# A nanobody against the helical face of a carrier domain

A phenylalanine sits near the start of a helix in a carrier domain-containing protein from Spirochaetota, with a proline beside it and acidic side chains nearby. That aromatic ring and its surroundings were the site for a 121-residue nanobody. No experimental measurements were used, so all structures and binding effects here are computational predictions.

Target sequence: MNPSEKDIEQFIIIRDIISKVTKINKDEIMINSRLYEELKVDPFYSAEIKLLIEEAFHVAINDIEVMNVANIRDIIEIVNEYLQSPDSDFD

Starting nanobody: QVQLVESGGGSVQAGGSLRLSCAASGVTSSIYLMGWFRQAPGKQREFVAAILIGGDSTYYADSVKGRFTITRDNAKNTMYLQMDSLKPEDTAVYYCNALVKSGSLLLPRYWGQGTQVTVSS

This is the structural model for those sequences.
């Protein structure tokens, strides 16, 4: 069917997590917003965001993968990779 | 319970160098990320640099890339920030910060008391 509808739902969840952690207005957060350069998501925020994403999607994500993503689209791709093939990396 | 003590702050002329230290004590084996934040009077606290414990990956704010270097000495549980080519806009209180991973969903943060860095033109 339409994978972009799934991506939109995942974007909203991830955007709202980022807004909660950083206090940035969620209307200023776009799927292609640069996490570090534009939204100033530092590694400490990245660690908190990762924890909340893992809780929301029931996945275990590698620390270095999350800290090196450029934008929310990259995060969605990582989450979808784990959702399609859940493993026990961090269970 | 992690305690962090900063040292090495002071006053220097623009273009000068300083080296900050952050010594960690307590239950240090669960520290997973360490780094530095700074806050100038009347401004928001901002990220400066971080080092991921175990993998030794380093991260820097754009404003300090190429001028600041974060390192650590695992044997002493001490993190360092080498600050070169200092500018007046680097003037701030610098805070050491550690993020602890306890094996739960919680990532407690620990902060030092801060050390003043003043850069004169």
């Amino acid at each position: 069917m339409n994978p972009s509808e799934k991506d939109i739902e995942q974007f909203i969840i991830i955007r709202d997590i980022i807004s909660k952690v950083t206090k940035i207005n969620k209307d200023e957060i776009m799927i292609n917003s640069r996490l570090y350069e534009e939204l100033k998501v530092d590694p400490f925020y990245s660690a908190e965001i990762k924890l909340l994403i893992e809780e929301a999607f029931h996945v275990a994500i590698n620390d270095i993968e999350v800290m090196n993503v450029a934008n929310i689209r990259d995060i969605i791709e990582i989450v979808n990779e784990y959702l399609q093939s859940p493993d026990s990396d961090f269970d | 319970q992690v305690q962090l003590v900063e040292s090495g702050g002071g006053s220097v002329q623009a273009g000068g160098s300083l080296r900050l230290s952050c010594a960690a004590s307590g239950v240090t084996s669960s520290i997973y990320l360490m780094g530095w934040f700074r806050q100038a009077p009347g401004k928001q606290r901002e990220f400066v640099a971080a080092i991921l414990i175990g993998g030794d990956s380093t991260y820097y704010a754009d404003s300090v890339k190429g001028r600041f270097t974060i390192t650590r000495d695992n044997a002493k549980n001490t993190m360092y920030l080498q600050m070169d080519s200092l500018k007046p806009e680097d003037t701030a209180v610098y805070y050491c910060n550690a993020l602890v991973k306890s094996g739960s969903l919680l990532l407690p943060r620990y902060w030092g008391q801060g050390t003043q860095v003043t850069v004169s033109s």

Residues are numbered sequentially along each chain, without an antibody numbering scheme. At the start, the target's Phe44 was surrounded by the binder's Leu33, Phe37, Asn97, Leu99 and Arg109. The binder's CDR2 loop lay over the target's Pro43, Ile64 and Met67, while CDR3 reached along the helix to Ala47, Glu48 and Leu51. Each variant was made by editing the working design, the best nanobody so far, and was compared with it.

## Around the target's Phe44

The first variant changed glycine 35 to aspartate, tyrosine 59 to aspartate and leucine 107 to valine. The modelled interface deteriorated sharply, and the nanobody could no longer be placed with confidence. Gly35 in CDR1 had grazed the target's Phe44, and Tyr59 in CDR2 had covered its Pro43 and Met67, so both aspartates brought charge toward nonpolar surfaces. Valine also shortened a CDR3 side chain that had rested on the target's Ala47 and Leu51.

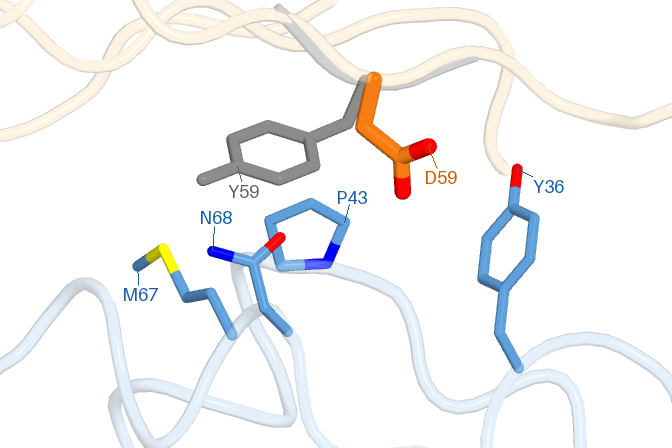
Tyrosine 59 to aspartate, overlaid on the earlier pose near target Pro43 and Met67, with the old side chain gray, the new one orange and target residues blue. Each close-up shows one of several predicted models, with close polar atoms joined by dashes; some don't hold up in repeat predictions, and the text doesn't count them.

Next came leucine 33 to methionine, lysine 101 to serine and arginine 109 to serine. Together they were expected to hurt, and no reliable pose emerged. Leu33 in CDR1 had touched the target's Pro43, Phe44 and Met67. In CDR3, Arg109 had lain against target Phe44 while forming a salt bridge with Glu48, and serine can do neither job. That loss may have outweighed any relief from removing Lys101, which sat near the target's positively charged Lys50.

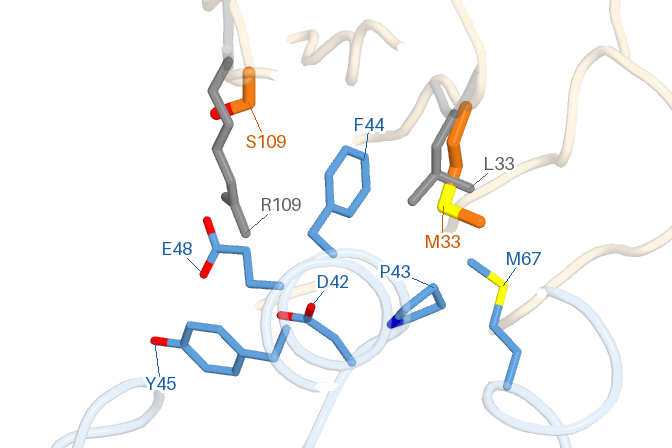
Leucine 33 to methionine and arginine 109 to serine, overlaid on the earlier pose near target Pro43, Phe44, Glu48 and Met67.

With leucine 99 to glutamate, lysine 101 to alanine and leucine 105 to valine, all in CDR3, the modelled interface became much worse. Leu99 had been against the target's Phe44, and Leu105 against its Leu51. There was no dependable new pose to inspect, but burying a carboxylate beside an aromatic ring on an acidic surface is a plausible cost.

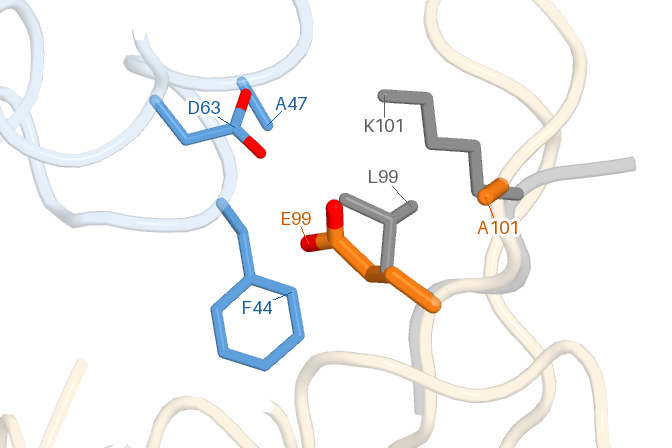
Leucine 99 to glutamate and lysine 101 to alanine, overlaid on the earlier pose near target Phe44, Ala47 and Asp63.

## The CDR2 and CDR3 edges

Another variant combined glycine 55 to serine, serine 57 to threonine and leucine 105 to lysine. The modelled interface improved, and this became the working design. In CDR2, position 55 made no steady contact before or after, while Thr57 now brushed the target's Ile64. Lys105 only skimmed target Leu51, where leucine had rested firmly. Nearby, the binder's Leu107 left the target and Leu106 settled onto target Ala47. A positive charge may suit this acidic helix, though the contacts did not single out a cause.

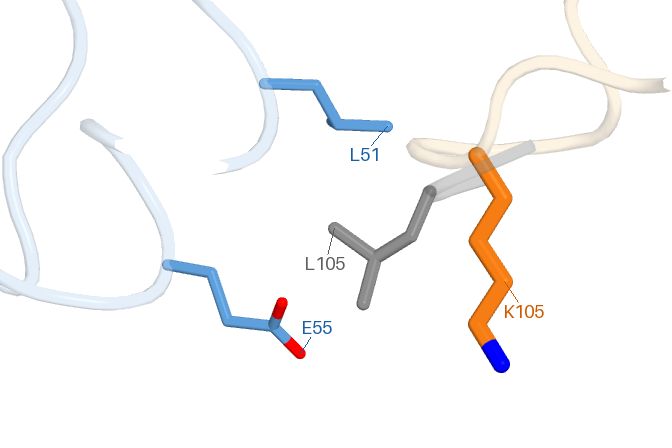
Leucine 105 to lysine, with target Leu51 and Glu55.

From there, changing tyrosine 59 to methionine and lysine 101 to leucine was expected to hurt. Met59 kept the tyrosine's contacts with target Pro43 and Met67, and Leu101 lightly touched target Leu51, where lysine had lacked a steady partner. The losses came elsewhere: binder Ala50 left target Pro43, binder Leu106 left target Ala47, and binder Asp62 lost a backbone hydrogen bond to target Tyr36. A flexible methionine may support this edge less well than a flat ring.

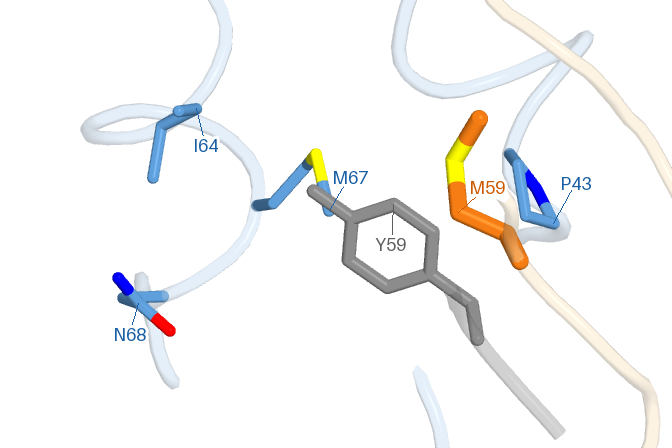
Tyrosine 59 to methionine, with target Pro43, Ile64 and Met67.

Glycine 35 to serine, threonine 57 to methionine and serine 104 to asparagine made the modelled interface deteriorate severely, leaving its arrangement uncertain. The original residues had only brushed the target, at Phe44, Ile64 and Leu51 respectively. All the replacements were larger, so crowding is possible, particularly at position 35, where aspartate had also been part of a poor variant.

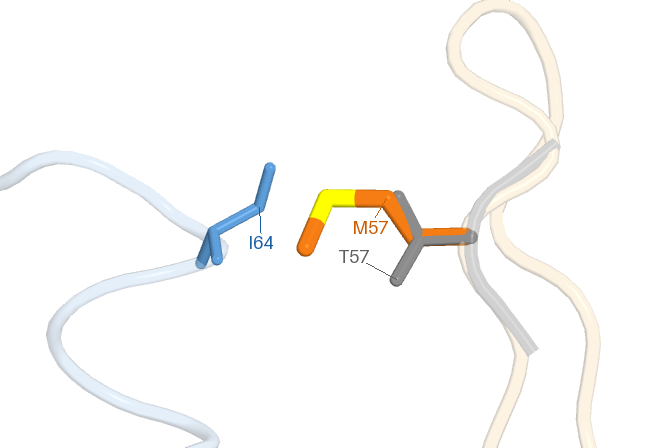
Threonine 57 to methionine, overlaid on the earlier pose near target Ile64.

The pairing of lysine 101 to leucine with serine 104 to glycine was expected to hurt. Position 101 had no steady contact in either form, and glycine gave up the serine's faint touch on target Leu51. The binder's Leu106 also came off target Ala47, which suggests an indirect effect through the shape of CDR3.

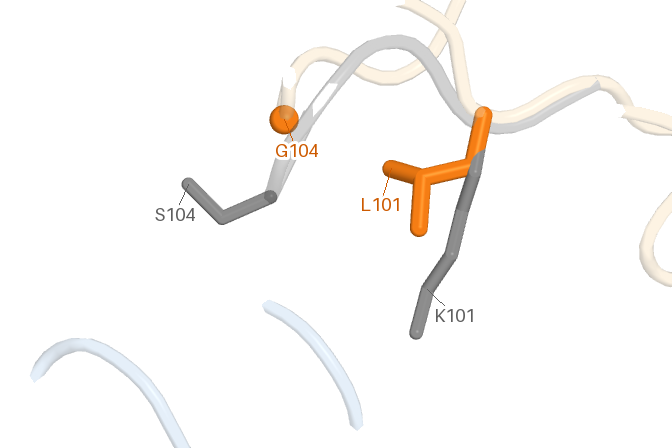
Serine 104 to glycine and lysine 101 to leucine, with the old binder overlaid on the new pose and no target residue close enough to draw.

When methionine 34 to isoleucine accompanied lysine 101 to leucine and serine 104 to glycine, the modelled interface held about level, and the working design was kept. Ile34 in CDR1 grazed target Phe44 just as methionine had, Leu101 brushed target Leu51, and Gly104 stayed clear. The surroundings shifted, however. Binder Tyr32 moved its packing from target Asp63 to Leu51, while binder Leu52 settled against that aspartate. Binder Ala50 moved onto target Phe44, and both it and Leu33 left target Pro43.

Only Ile34 distinguished this variant from the previous one, so it appeared to offset the other two edits, perhaps by changing how CDR1 was supported.

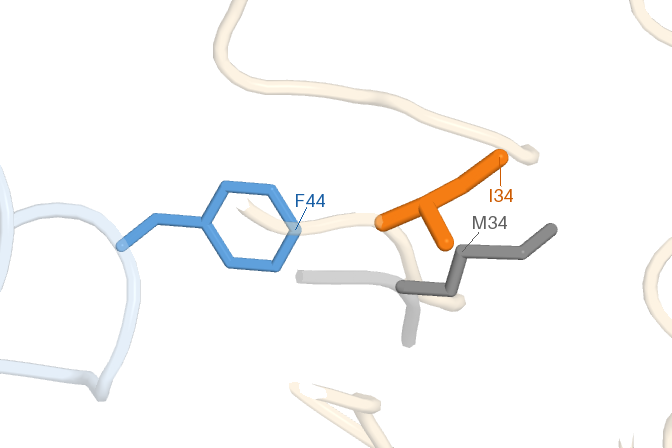
Methionine 34 to isoleucine, with target Phe44.

## The target's Pro43, Phe44 and Glu48

Leucine 33 to phenylalanine and leucine 106 to phenylalanine were together expected to hurt badly. In the working design, Leu33 fitted against target Pro43 and Phe44, and Leu106 against target Ala47 and Glu48. The variant had no trustworthy pose. Phenylalanine preserves the nonpolar character of leucine, but its rigid ring may have been too bulky at one or both places.

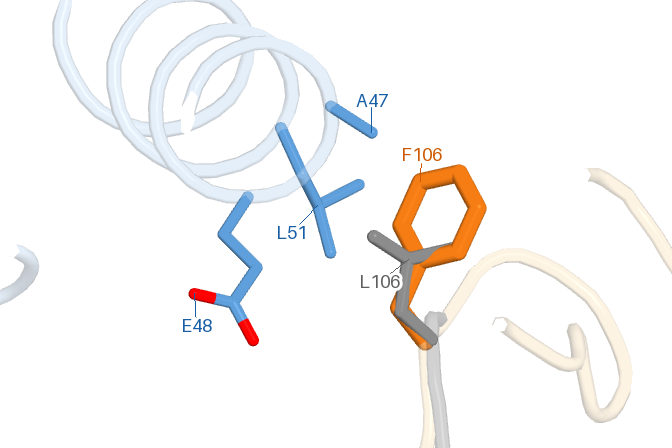
Leucine 106 to phenylalanine, overlaid on the earlier pose near target Ala47, Glu48 and Leu51.

A large deterioration of the modelled interface followed alanine 50 to phenylalanine and arginine 109 to asparagine, and no convincing complex was predicted. Ala50 in CDR2 had touched target Pro43 with just a methyl group, probably leaving little room for a ring. Asparagine, short and neutral, could not reproduce the arginine's salt bridge to target Glu48.

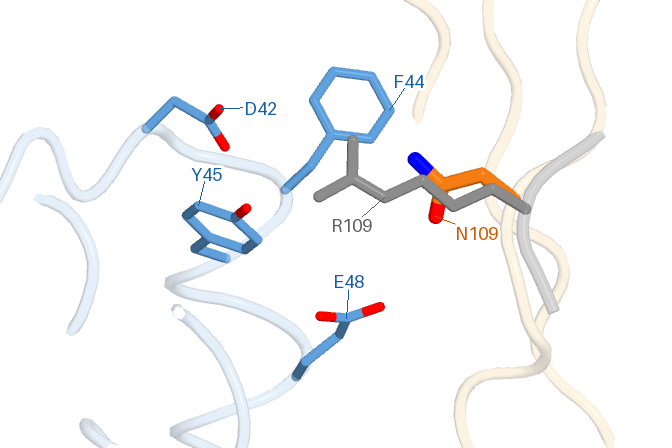
Arginine 109 to asparagine, overlaid on the earlier pose near target Phe44 and Glu48.

The next edits, leucine 33 to asparagine and arginine 109 to lysine, were also expected to hurt greatly, with the pose left unresolved. Asparagine put a polar amide where leucine had met target Pro43 and Phe44. Lysine kept the charge that had paired with target Glu48 but lacks arginine's flat guanidinium group, which can lie well against an aromatic ring. Either edit could have been responsible.

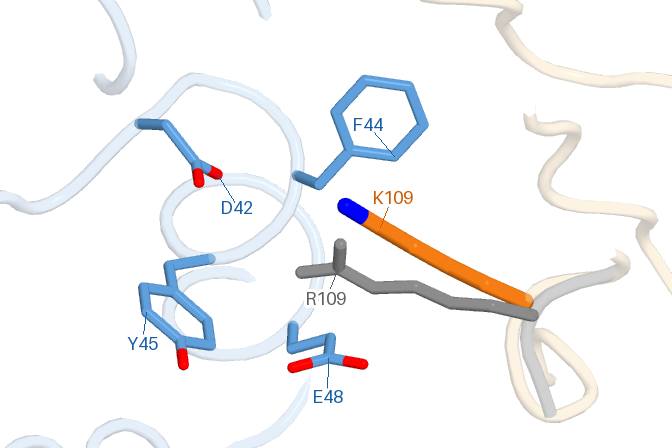
Arginine 109 to lysine, overlaid on the earlier pose near target Phe44 and Glu48.

Combining leucine 33 to phenylalanine, tyrosine 59 to asparagine and leucine 106 to tyrosine left the modelled interface far worse, again without a credible pose. Rings once more replaced the leucines facing the target's Phe44 and Ala47, while the broad cover over its Pro43 and Met67 shrank to a small polar group. Crowding and lost packing may both have contributed.

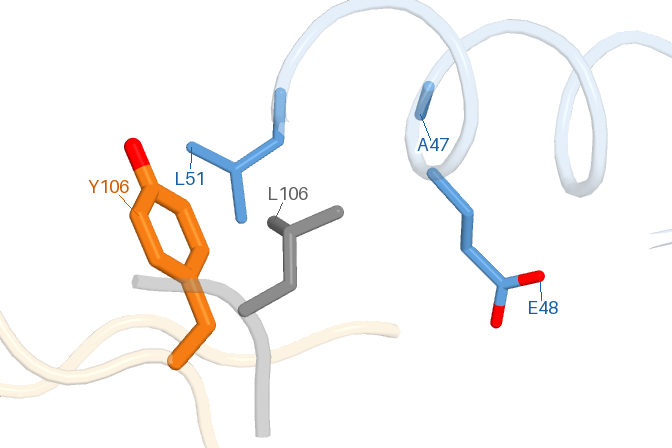
Leucine 106 to tyrosine, overlaid on the earlier pose near target Ala47, Glu48 and Leu51.

After leucine 52 to tyrosine, serine 104 to threonine and arginine 109 to leucine, the modelled interface deteriorated, although a pose survived. Tyr52 in CDR2 rested on target Met67, where leucine had only skimmed Asp63, Ile64 and Met67. Thr104 lost the light touch on target Leu51. Binder Ala50 gained contact with target Phe44, but the backbone hydrogen bond to target Tyr36 disappeared. Most instructively, Leu109 kept the packing on target Phe44 without the salt bridge to Glu48, suggesting that nonpolar contact does only part of the arginine's job.

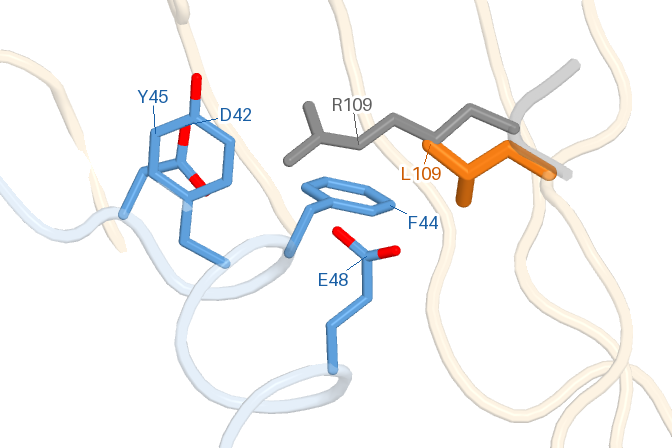
Arginine 109 to leucine, with target Phe44 and Glu48.

Leucine 33 to methionine with tyrosine 59 to glycine was expected to hurt. Met33 preserved the contacts with target Pro43 and Phe44, but Gly59 lost Pro43 and scarcely reached Met67, which the binder's Thr57 now covered. Binder Asp62 also lost its backbone hydrogen bond to target Tyr36 and ended up near the like-charged Glu37. The missing ring seems the likelier cause, though it was not tested alone.

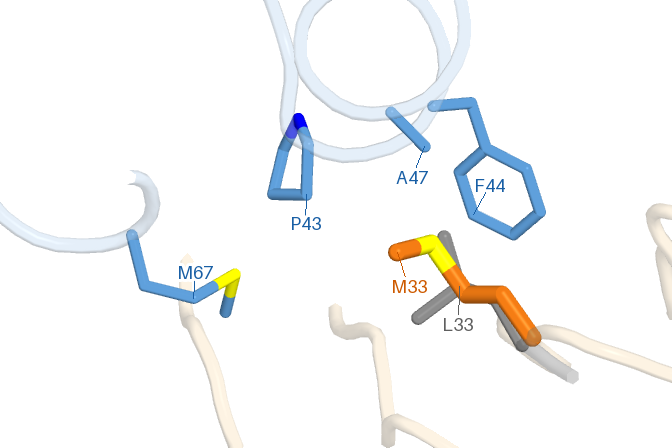
Leucine 33 to methionine, with target Pro43, Phe44 and Met67.

## Along the helix to the target's Glu55

Methionine 34 to isoleucine was then paired with leucine 107 to glycine. The modelled interface improved greatly, and both edits entered the working design. Neither changed its own contacts: position 34 still grazed target Phe44, and position 107 still had no steady partner.

Instead, binder Tyr32 gained a hydrogen bond to target Lys50 and packing on Leu51, while binder Ala50 moved from target Pro43 to Phe44. Binder Leu106 left target Ala47 and now lay on Glu48, Leu51 and Leu52, with binder Lys105 forming a salt bridge to target Glu55. The backbone hydrogen bond to target Tyr36 was lost, so it was evidently dispensable. Some of these shifts echoed the earlier Ile34 variant, and glycine may have freed CDR3 to follow the helix, but the credit belongs to the pair.

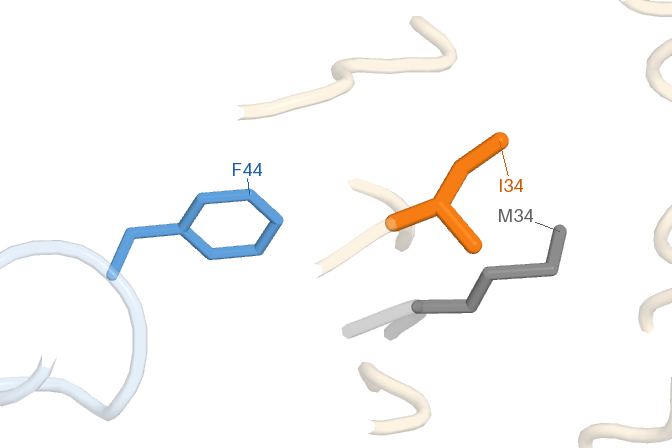
Methionine 34 to isoleucine in this variant, with target Phe44.

On that background, leucine 33 to serine, lysine 105 to arginine and leucine 106 to asparagine were expected to hurt severely. No pose could be assigned with confidence. Arginine retained the charge facing target Glu55, so suspicion falls more on the small polar residues, which replaced Leu33 against target Phe44 and Leu106 against the target's Leu51 and Leu52.

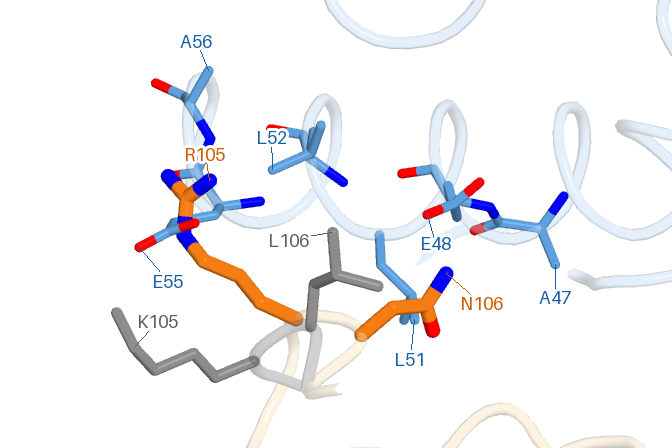
Leucine 106 to asparagine and lysine 105 to arginine, overlaid on the earlier pose near target Glu48, Leu51, Leu52 and Glu55.

With serine 55 to phenylalanine, lysine 105 to leucine and arginine 109 to serine, the modelled interface deteriorated steeply and the placement became unreliable. Ser55 had no steady target contact to lose. The other edits removed the binder's salt-bridge partners for target Glu55 and Glu48, along with the arginine's cover on Phe44, which plausibly explains the result.

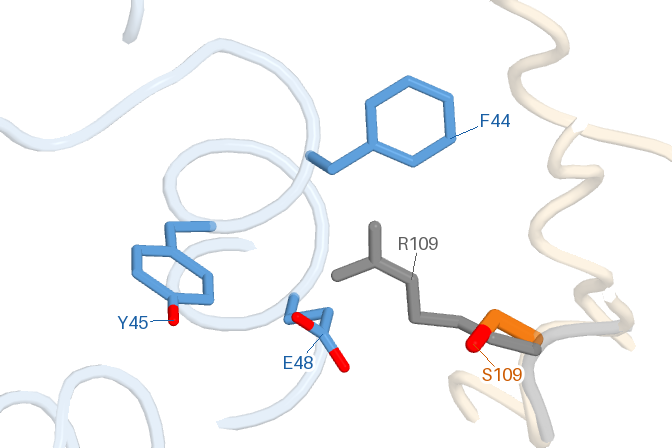
Arginine 109 to serine, overlaid on the earlier pose near target Phe44 and Glu48.

## The whole binding face

The best design carried five edits: methionine 34 to isoleucine, glycine 55 to serine, serine 57 to threonine, leucine 105 to lysine and leucine 107 to glycine. Its modelled interface was far better than the starting one, although the prediction was only moderately confident.

Final nanobody: QVQLVESGGGSVQAGGSLRLSCAASGVTSSIYLIGWFRQAPGKQREFVAAILIGSDTTYYADSVKGRFTITRDNAKNTMYLQMDSLKPEDTAVYYCNALVKSGSKLGPRYWGQGTQVTVSS

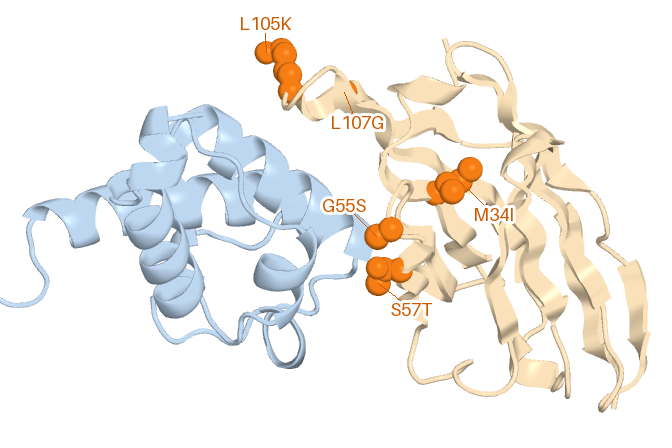
The final complex, with the target pale blue, the binder pale orange and side chains that differ from the start as orange spheres.

The predictions favor a close, largely nonpolar enclosure for the target's Phe44, built from the binder's Leu33, Phe37, Phe47, Ala50, Asn97, Leu99 and Arg109. They favor keeping binder positions 35 and 50 small and position 33 a leucine, though methionine kept its contacts there. Beside this core, the binder's Tyr59 provides a broad ring over target Pro43 and Met67, and its Tyr32 combines packing with hydrogen bonds to target Lys50 and Asp63.

Along the helix, the models favor long positive side chains, binder Arg109 for target Glu48 and binder Lys105 for target Glu55, with the binder's Leu106 covering the target leucines between them. Binder Ile34 and Gly107 were favored together despite making little direct contact.

Since edits came in groups, the warnings are inferences. The predictions argue against acidic residues near the target's Phe44, small polar residues or bulky rings in place of binder Leu33 and Leu106, and giving up the binder's Tyr59 ring or Arg109.